Client: My target is a GCN5 family acetyltransferase, or possibly one domain of it: MNQADTFSYRTKDLVIELATPEDYERVGELTAQSYFAAGHFETPEDSYLQFVRKVRERAEQAEIYVVRREAKIVGSMTLIQIGSDYADIALPGELEIRMLSVDPAAQRGGIGRAMVGATIERARSLPGINAVSLTTGSTWHSARALYESMDFVHVPQRDWVVPGTDISLVVYARKL

My starting binder is a nanobody: EVQLVESGGGLVQAGGSLRLSCVASGITIRYTLMAWYRQPPGNERDWVATIQATYKRYADSVKGRFTVSRDNAKNTLYLQMNSLEPEDTATYYCWDYRYKIWGQGTLVTVSS

Here is the predicted structure of the unmutated complex.
């Protein structure tokens, strides 16, 4: 077992811990459903939504976390360092959050904040990591407000449009 | 210095095939999202294909005919183009997300 297997983050009634193989199907479904419900995809059959369901493969190259409330999975996220095929925007020294999702039925429970808080704590425990980074949609105002409230700073020179779409992504980073 | 250099363009008959290469230096392509674009004569640059981890996307006009891939050991992005049509005539560019850079392009001409 590596050090990620012992990492746990607890706040209020939430427990954030590394996903096990028994969690992977639920993580994939939660992530795809959450992304579709957010209105960013035209159909649940979108190839990206199918890509996020490939949780077992992702777990081979990244740390996948679940958020439990009363033993139910209500959120998930993937933490990635440069060197993984799943690193999207990460620079050396950054821990990147990808595929952060909250069960739509559980949105008002502070779950997103708990996941970001857990990420900051995990980043502090990792050698060579001095920042957390992520992307979010330019019009996703509640997500942007959350990150800004947790001392993330918009880094406009890193912003981009997803090739072949009109999806504008903004990059946020937080120094530790 | 970060650089992208495309090659492999040329004149080809309709129905033929070409393989384009994009050699990167100063950046490790495994760790970044990369894309192919093309600019037909007198037109704007159009998206062709994207590769990100194991995830690949293609413009509708090239699906089933073009394949994007990379060779991490050679730090090279490829575009395999099959069943070429005159409408595929363009200068082809590779693009890197992390540094927001373009290559200088390679011309593909498909004759009828």
């Amino acid at each position: 077992m590596n050090q990620a297997d012992t990492f746990s983050y607890r706040t209020k009634d939430l427990v954030i811990e590394l996903a096990t193989p028994e969690d992977y199907e639920r993580v994939g479904e939660l992530t795809a459903q959450s992304y579709f419900a957010a209105g960013h995809f035209e159909t649940p059959e979108d190839s990206y939504l199918q890509f996020v369901r490939k949780v077992r493969e992702r777990a081979e190259q990244a740390e996948i976390y679940v958020v439990r409330r009363e033993a139910k999975i209500v959120g998930s996220m993937t933490l990635i360092q440069i060197g993984s095929d799943y690193a999207d925007i990460a620079l050396p020294g950054e821990l990147e959050i990808r595929m952060l999702s909250v069960d739509p039925a559980a949105q008002r429970g502070g779950i997103g904040r708990a996941m970001v808080g857990a990420t900051i704590e995990r980043a502090r425990s990792l050698p060579g990591i001095n920042a957390v980074s992520l992307t979010t949609g330019s019009t996703w105002h509640s997500a942007r407000a959350l990150y800004e409230s947790m001392d993330f700073v918009h880094v406009p020179q890193r912003d981009w449009v997803v090739p072949g779409t009109d999806i504008s992504l903004v990059v946020y980073a937080r120094k530790l | 210095e970060v650089q992208l250099v495309e090659s492999g363009g040329g004149l080809v008959q309709a129905g033929g095939s070409l393989r384009l290469s994009c050699v990167a230096s100063g950046i490790t392509i495994r760790y970044t999202l990369m894309a192919w674009y093309r600019q037909p004569p007198g037109n704007e640059r159009d998206w062709v294909a994207t590769i990100q981890a194991t995830y690949k996307r293609y413009a509708d006009s090239v699906k089933g005919r073009f394949t994007v891939s990379r060779d991490n050991a050679k730090n090279t992005l490829y575009l395999q183009m099959n069943s070429l049509e005159p409408e595929d005539t363009a200068t082809y560019y590779c693009w890197d997300y992390r540094y927001k850079i373009w290559g200088q392009g390679t011309l593909v001409t498909v004759s009828s």

Where does it sit?

Consultant: The target site takes in helix residues Ser47, Tyr48 and Phe51, the loop from Ile82 to Pro92, and the stretch from Gln157 to Gly164. Numbering is sequential along each chain, without antibody conventions. All structures and outcomes here are computed, not measured. Each trial mutates the binder and is compared with the best design so far.

Client: I can only fund variants that improve binding. Does p.Ala53Arg with p.Trp95Tyr qualify?

Consultant: It doesn't; predicted binding drops sharply. Binder Ala53 in CDR2 nestles against target Asp85 and Tyr86, and Trp95 in CDR3 against target Pro163. The variant has no reliable placement. Arginine may be too bulky there, but either mutation could be responsible.

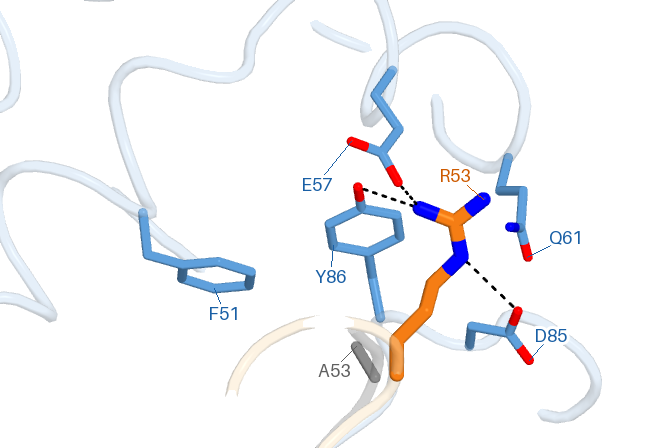
Binder p.Ala53Arg near target Phe51, Asp85 and Tyr86, with the old side chain gray, the new one orange and target residues blue. Dashes in these pictures mark polar contacts in a single prediction; the text counts only contacts that most of the models share.

Client: In which direction do p.Leu33Val, p.Ala35Leu and p.Lys100Leu push binding?

Consultant: Steeply downward, by prediction, leaving the placement uncertain. Both CDR1 residues originally touch target Pro163, while binder Lys100 in CDR3 hydrogen-bonds to the backbone of target Arg158 and Asp159. A leucine side chain cannot make such bonds.

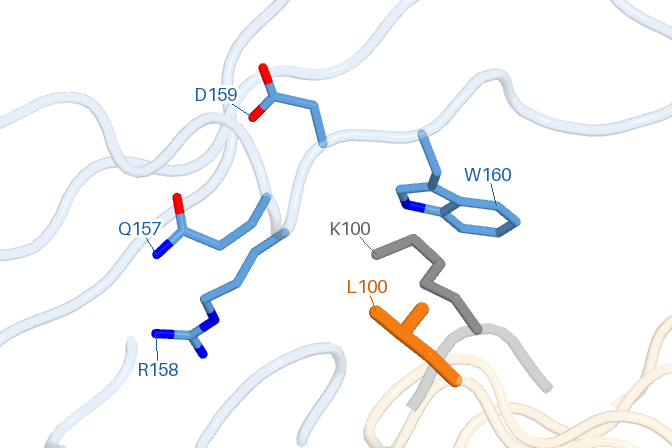
Binder p.Lys100Leu near target Gln157, Arg158 and Asp159.

Client: What's the verdict on p.Arg30Tyr with p.Thr54Glu?

Consultant: Unfavorable: much weaker predicted binding, with no dependable structure. Tyrosine cannot keep binder Arg30's salt bridge to target Asp85. Glutamate adds charge where binder Thr54 grazes the rings of target Phe51 and Tyr86. Either might hurt.

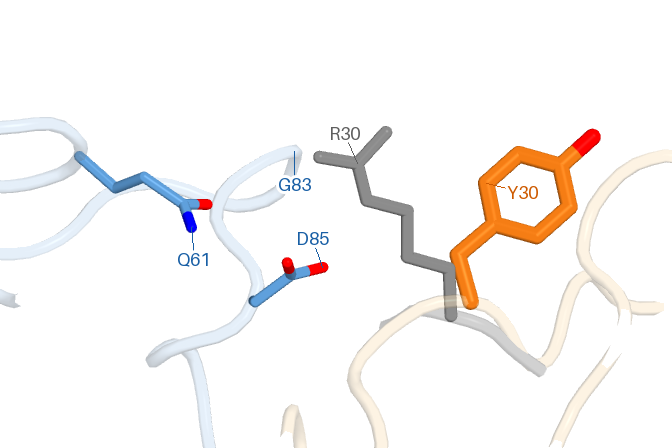
Binder p.Arg30Tyr near target Gly83 and Asp85, overlaid on the earlier pose.

Client: Is binding worse or better with p.Tyr31Ser and p.Arg57Phe?

Consultant: Far worse in the model, which finds no convincing arrangement. Binder Tyr31 rests on target Gly83, and binder Arg57 hydrogen-bonds to target Pro163's backbone. The pair removes a ring and a hydrogen-bond donor together, so I can't separate their effects.

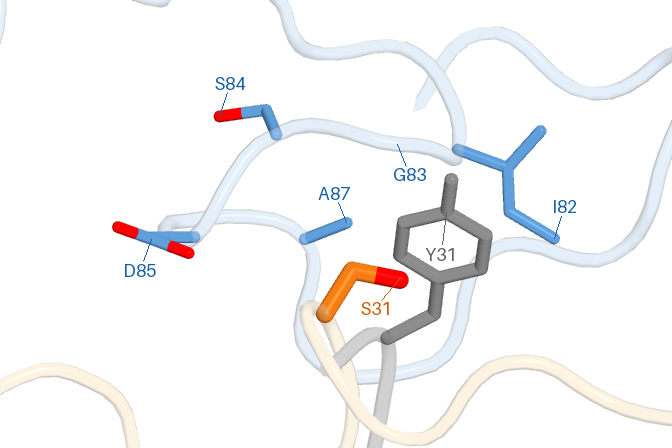
Binder p.Tyr31Ser near target Ile82, Gly83 and Asp85.

Client: Do p.Gln52Tyr, p.Tyr55Ile and p.Arg98Leu earn a place in my budget?

Consultant: They don't; predicted binding falls heavily. The original side chains hydrogen-bond to target Asp88, Ser47 and the Ala90 backbone, respectively. Two replacements cannot hydrogen-bond at all, which may contribute, but the variant's position is too uncertain to tell.

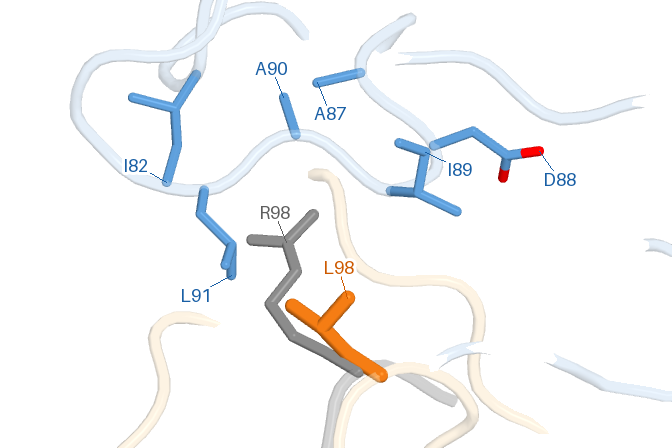
Binder p.Arg98Leu near target Ile89, Ala90 and Leu91, overlaid on the earlier pose.

Client: Which way does p.Tyr55Lys move binding?

Consultant: Downward, as modelled. Binder Tyr55 lies against target Ser47, Tyr48 and Phe51. Lysine instead forms a salt bridge with target Asp46 and a backbone hydrogen bond with Ser47, and the binder moves. The new charge pair apparently doesn't make up for the lost aromatic packing.

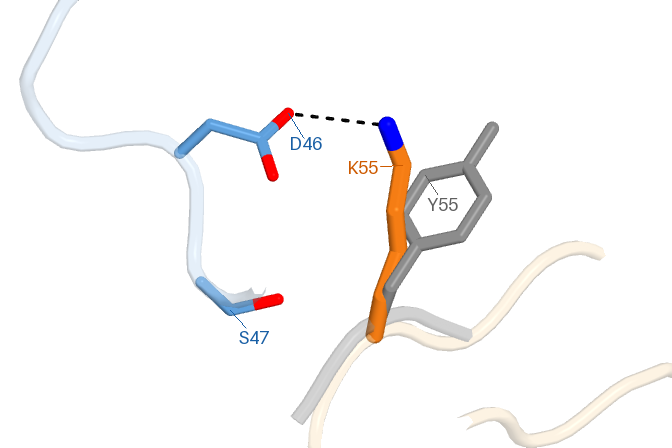
Binder p.Tyr55Lys near target Asp46 and Ser47, with the old binder overlaid on the new pose.

Client: And the verdict on p.Tyr31Lys, p.Thr50Ser and p.Arg98Asn?

Consultant: Unfavorable: weaker predicted binding. Binder Lys31 adds target Ile82 to the Gly83 contact, and Ser50 sits more snugly against target Pro163. However, binder Asn98 loses the backbone bond to target Ala90, perhaps because it is too short.

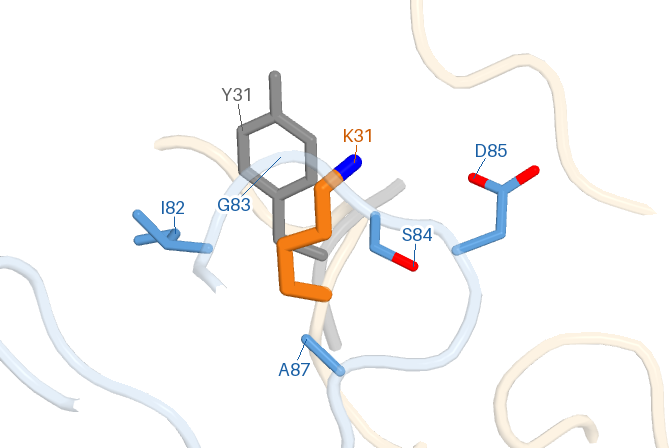
Binder p.Tyr31Lys near target Ile82 and Gly83.

Client: Worse or better with p.Arg30Glu, p.Ala53Arg and p.Arg57Ala?

Consultant: Much worse, by prediction, with no trustworthy placement. Binder Glu30 could repel target Asp85, the arginine's former partner. Binder position 53 may again be crowded, and Ala57 cannot supply the bond to target Pro163.

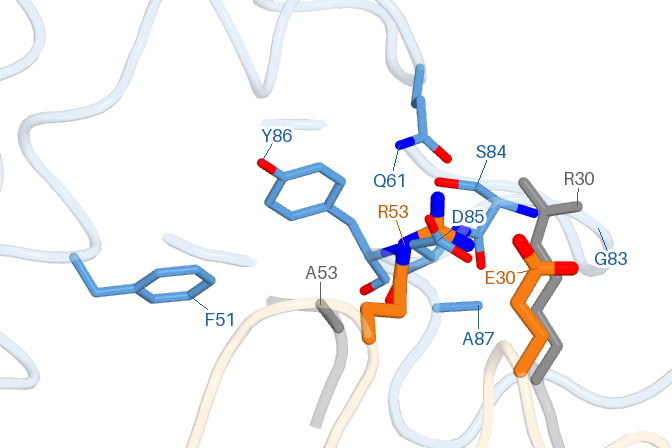
Binder p.Arg30Glu and p.Ala53Arg near target Phe51, Asp85 and Tyr86, overlaid on the earlier pose.

Client: Does p.Arg57Tyr merit funding?

Consultant: It does; predicted binding goes up, making this the best design so far. The CDR2 residue trades its bond to target Pro163's backbone for packing against target Val162 and Thr165. The binder also repositions, bringing its Tyr31 against target Phe51 and Asp85, so the gain may not be local.

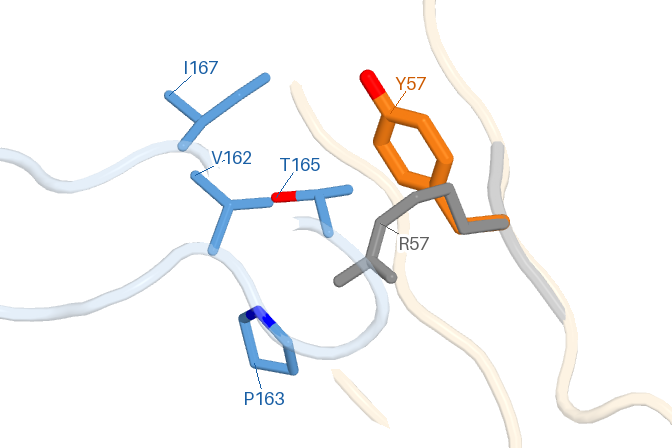
Binder p.Arg57Tyr near target Val162, Pro163 and Thr165, with the old binder overlaid on the new pose.

Client: Where do p.Thr28Val, p.Tyr31Arg and p.Tyr97Phe take binding?

Consultant: A long way down in the prediction, with no credible arrangement. Gone are the hydroxyls of binder Thr28 and Tyr97, residues that bonded to target Asp85 and the Arg158 backbone. So is binder Tyr31's ring against target Phe51 and Tyr86. I can't single out a cause.

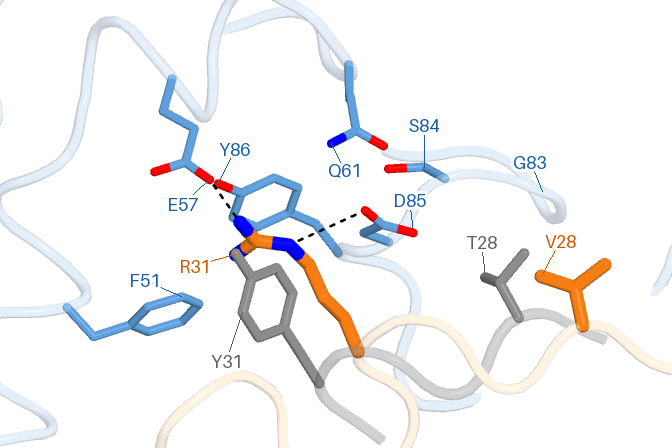
Binder p.Thr28Val and p.Tyr31Arg near target Phe51, Asp85 and Tyr86.

Client: What's the verdict on p.Ile29Val, p.Tyr31Thr and p.Tyr57Gly?

Consultant: Unfavorable: binding is predicted to weaken. The binder shifts and its Val29 gains a contact with target Ile82, but neither Thr31 nor Gly57 holds on to the target. Losing both rings at once may cost more than that contact returns.

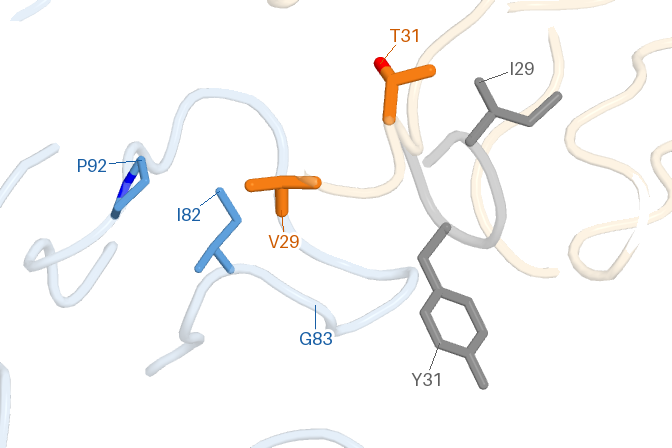
Binder p.Ile29Val and p.Tyr31Thr near target Ile82 and Gly83, with the old binder overlaid on the new pose.

Client: Is binding worse or better with p.Ile29Val, p.Gln52Glu and p.Tyr97Leu?

Consultant: Better in the model, so all three join the best design so far. Binder position 29 has no lasting contact either way, and Glu52 loosens against target Val162. Binder Leu97 keeps target Trp160 but gives up Ile89 and the Arg158 backbone bond. These losses don't explain the gain; new packing elsewhere might, including binder Ala53 against target Phe51.

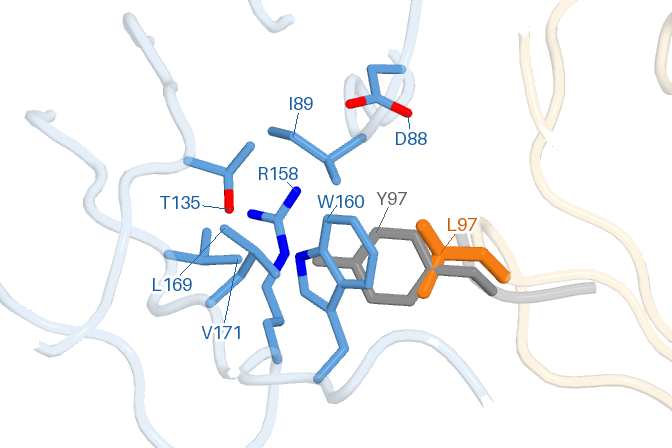
Binder p.Tyr97Leu near target Ile89, Arg158 and Trp160.

Client: Does p.Thr54Phe with p.Tyr55Phe qualify for my budget?

Consultant: It doesn't; predicted binding declines. Binder Thr54 and Tyr55 currently hydrogen-bond to target Ser47 and Asp46, respectively. Both phenylalanines reach target Phe51 as the binder moves, but those bonds and the Tyr48 contacts disappear. This patch seems to need polar groups as well as rings.

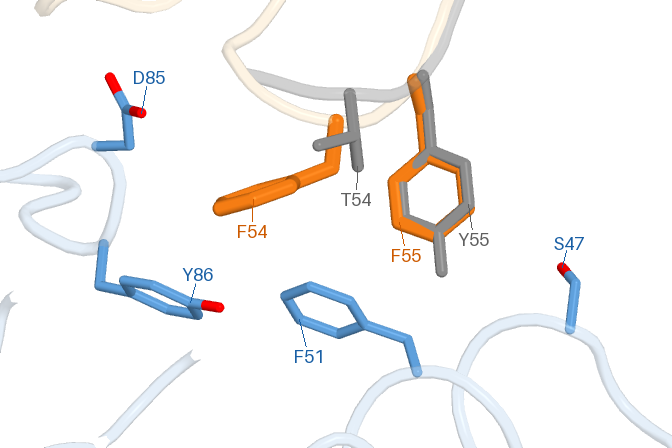
Binder p.Thr54Phe and p.Tyr55Phe near target Ser47, Phe51 and Tyr86, with the old binder overlaid on the new pose.

Client: In which direction does p.Tyr31Ser alone push binding?

Consultant: Upward, by prediction, and it enters the best design so far. Binder Tyr31 touched target Phe51, Asp85 and Tyr86 and bonded to target Glu57; serine keeps none of that. The binder resettles, with its Val29 against target Ile82 and its Thr32 bonded to target Asp85's backbone. A smaller side chain may permit that fit. This mutation fared badly earlier, but in another background and alongside p.Arg57Phe.

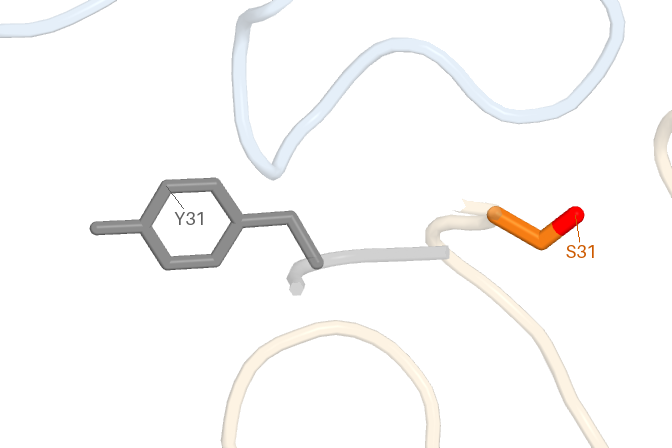
Binder p.Tyr31Ser, with the old binder overlaid on the new pose and no target residue near enough to draw.

Client: And the verdict on p.Arg30Ser with p.Tyr57Asp?

Consultant: Favorable: stronger predicted binding, and both carry into the best design so far. Binder Ser30 only brushes target Asp85, giving up the salt bridge. Binder Tyr57 had already lost steady contact, and aspartate makes none. Binder Ser31 now meets target Gly83, and Ala53 meets target Phe51 and Tyr86, which may help, though neither mutation can be credited alone.

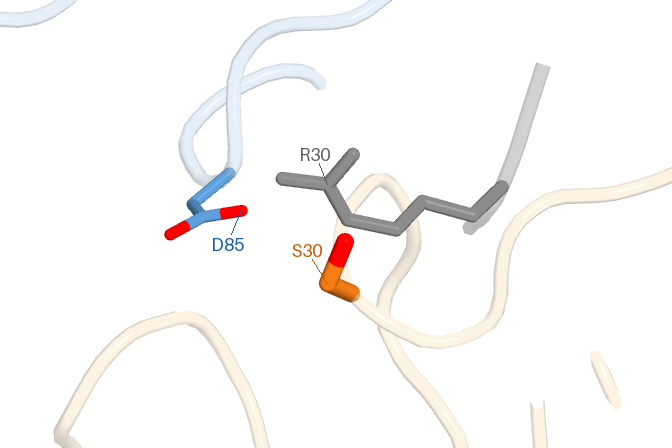
Binder p.Arg30Ser near target Asp85, with the old binder overlaid on the new pose.

Client: Worse or better with p.Glu52Gln and p.Lys100Asn?

Consultant: Worse, as computed. Binder Glu52 forms a salt bridge with target Arg98, despite lying near the like charge of target Asp88. Glutamine exchanges that for a hydrogen bond to Asp88. Meanwhile, binder Asn100 loses lysine's bonds to the target Gln157 and Asp159 backbone. Either loss could matter.

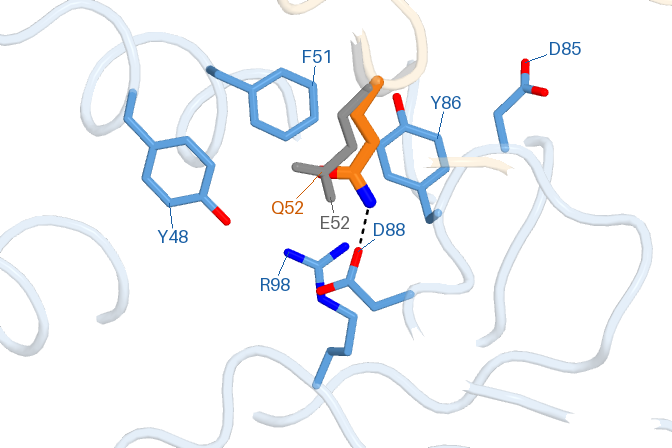
Binder p.Glu52Gln near target Asp88 and Arg98.

Client: Is p.Lys100Tyr one to fund?

Consultant: No; predicted binding goes down. Tyrosine just skims target Asp159, losing both backbone bonds and the packing against target Arg158. This single mutation suggests that lysine's flexible reach and charged tip suit that backbone, consistent with the leucine and asparagine trials.

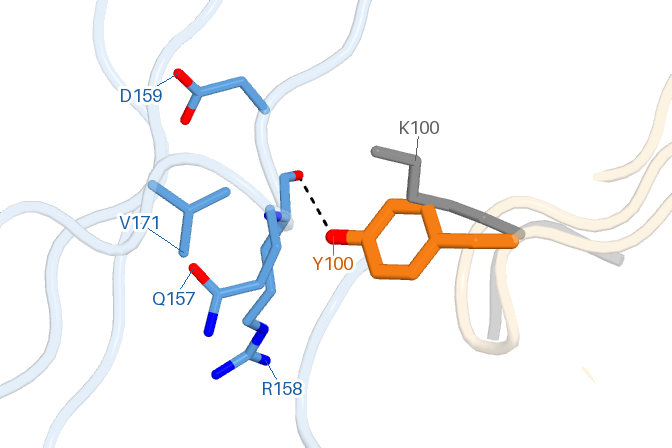
Binder p.Lys100Tyr near target Gln157, Arg158 and Asp159.

Client: Which way do p.Leu33Val, p.Leu97Lys and p.Tyr99Asp send binding?

Consultant: Sharply downward in the model. Binder Val33 loses target Pro163, and Asp99 scarcely reaches target Leu91. Binder Lys97 gains a salt bridge with target Asp88 and keeps Trp160, but loses Ile89. The charge pair probably can't offset so much lost hydrophobic contact.

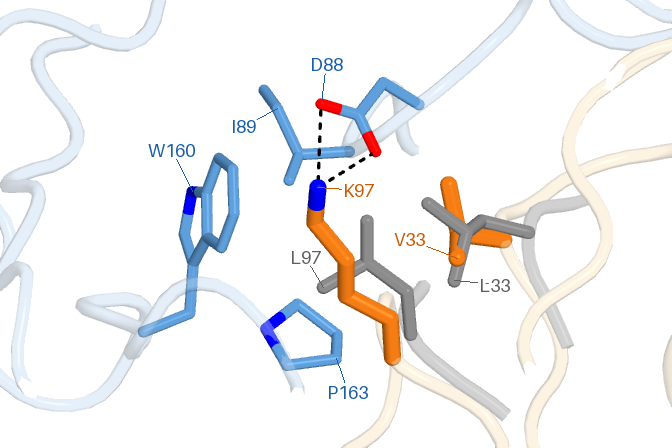
Binder p.Leu33Val and p.Leu97Lys near target Asp88, Ile89, Trp160 and Pro163.

Client: Which design comes out best overall?

Consultant: The one carrying p.Ile29Val, p.Arg30Ser, p.Tyr31Ser, p.Gln52Glu, p.Arg57Asp and p.Tyr97Leu. It is predicted to bind far better than the start, with a confidently modelled interface: EVQLVESGGGLVQAGGSLRLSCVASGITVSSTLMAWYRQPPGNERDWVATIEATYKDYADSVKGRFTVSRDNAKNTLYLQMNSLEPEDTATYYCWDLRYKIWGQGTLVTVSS

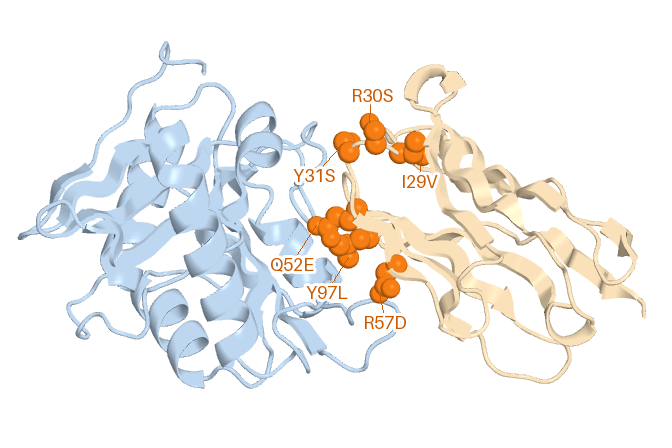
The final complex, target pale blue and binder pale orange, with side chains that differ from the start as orange spheres.

Client: So what does this target want from a binder?

Consultant: The predictions favor nonpolar contact around target Pro163, supplied by binder Leu33, Ala35 and Trp47. In CDR3, they favor Leu97 against target Ile89 and Trp160, and Tyr99 against target Leu91. Long, basic side chains suit the exposed backbone: binder Arg98 reaches target Ala87 and Ala90, and binder Lys100 reaches target Gln157 and Asp159.

In CDR2, they favor a small Ala53 and a hydroxyl-bearing ring at 55, which lies against target Ser47, Tyr48 and Phe51. Binder Glu52 pairs with target Arg98, though its benefit is never isolated. In CDR1, small serines at 30 and 31 suit the final fit beside target Gly83 and Asp85.

The predictions argue against replacing binder Tyr55 or Lys100, and against trading hydrophobic packing for a salt bridge. Arginine at 53 and valine at 33 also look risky, although both appear only alongside other mutations.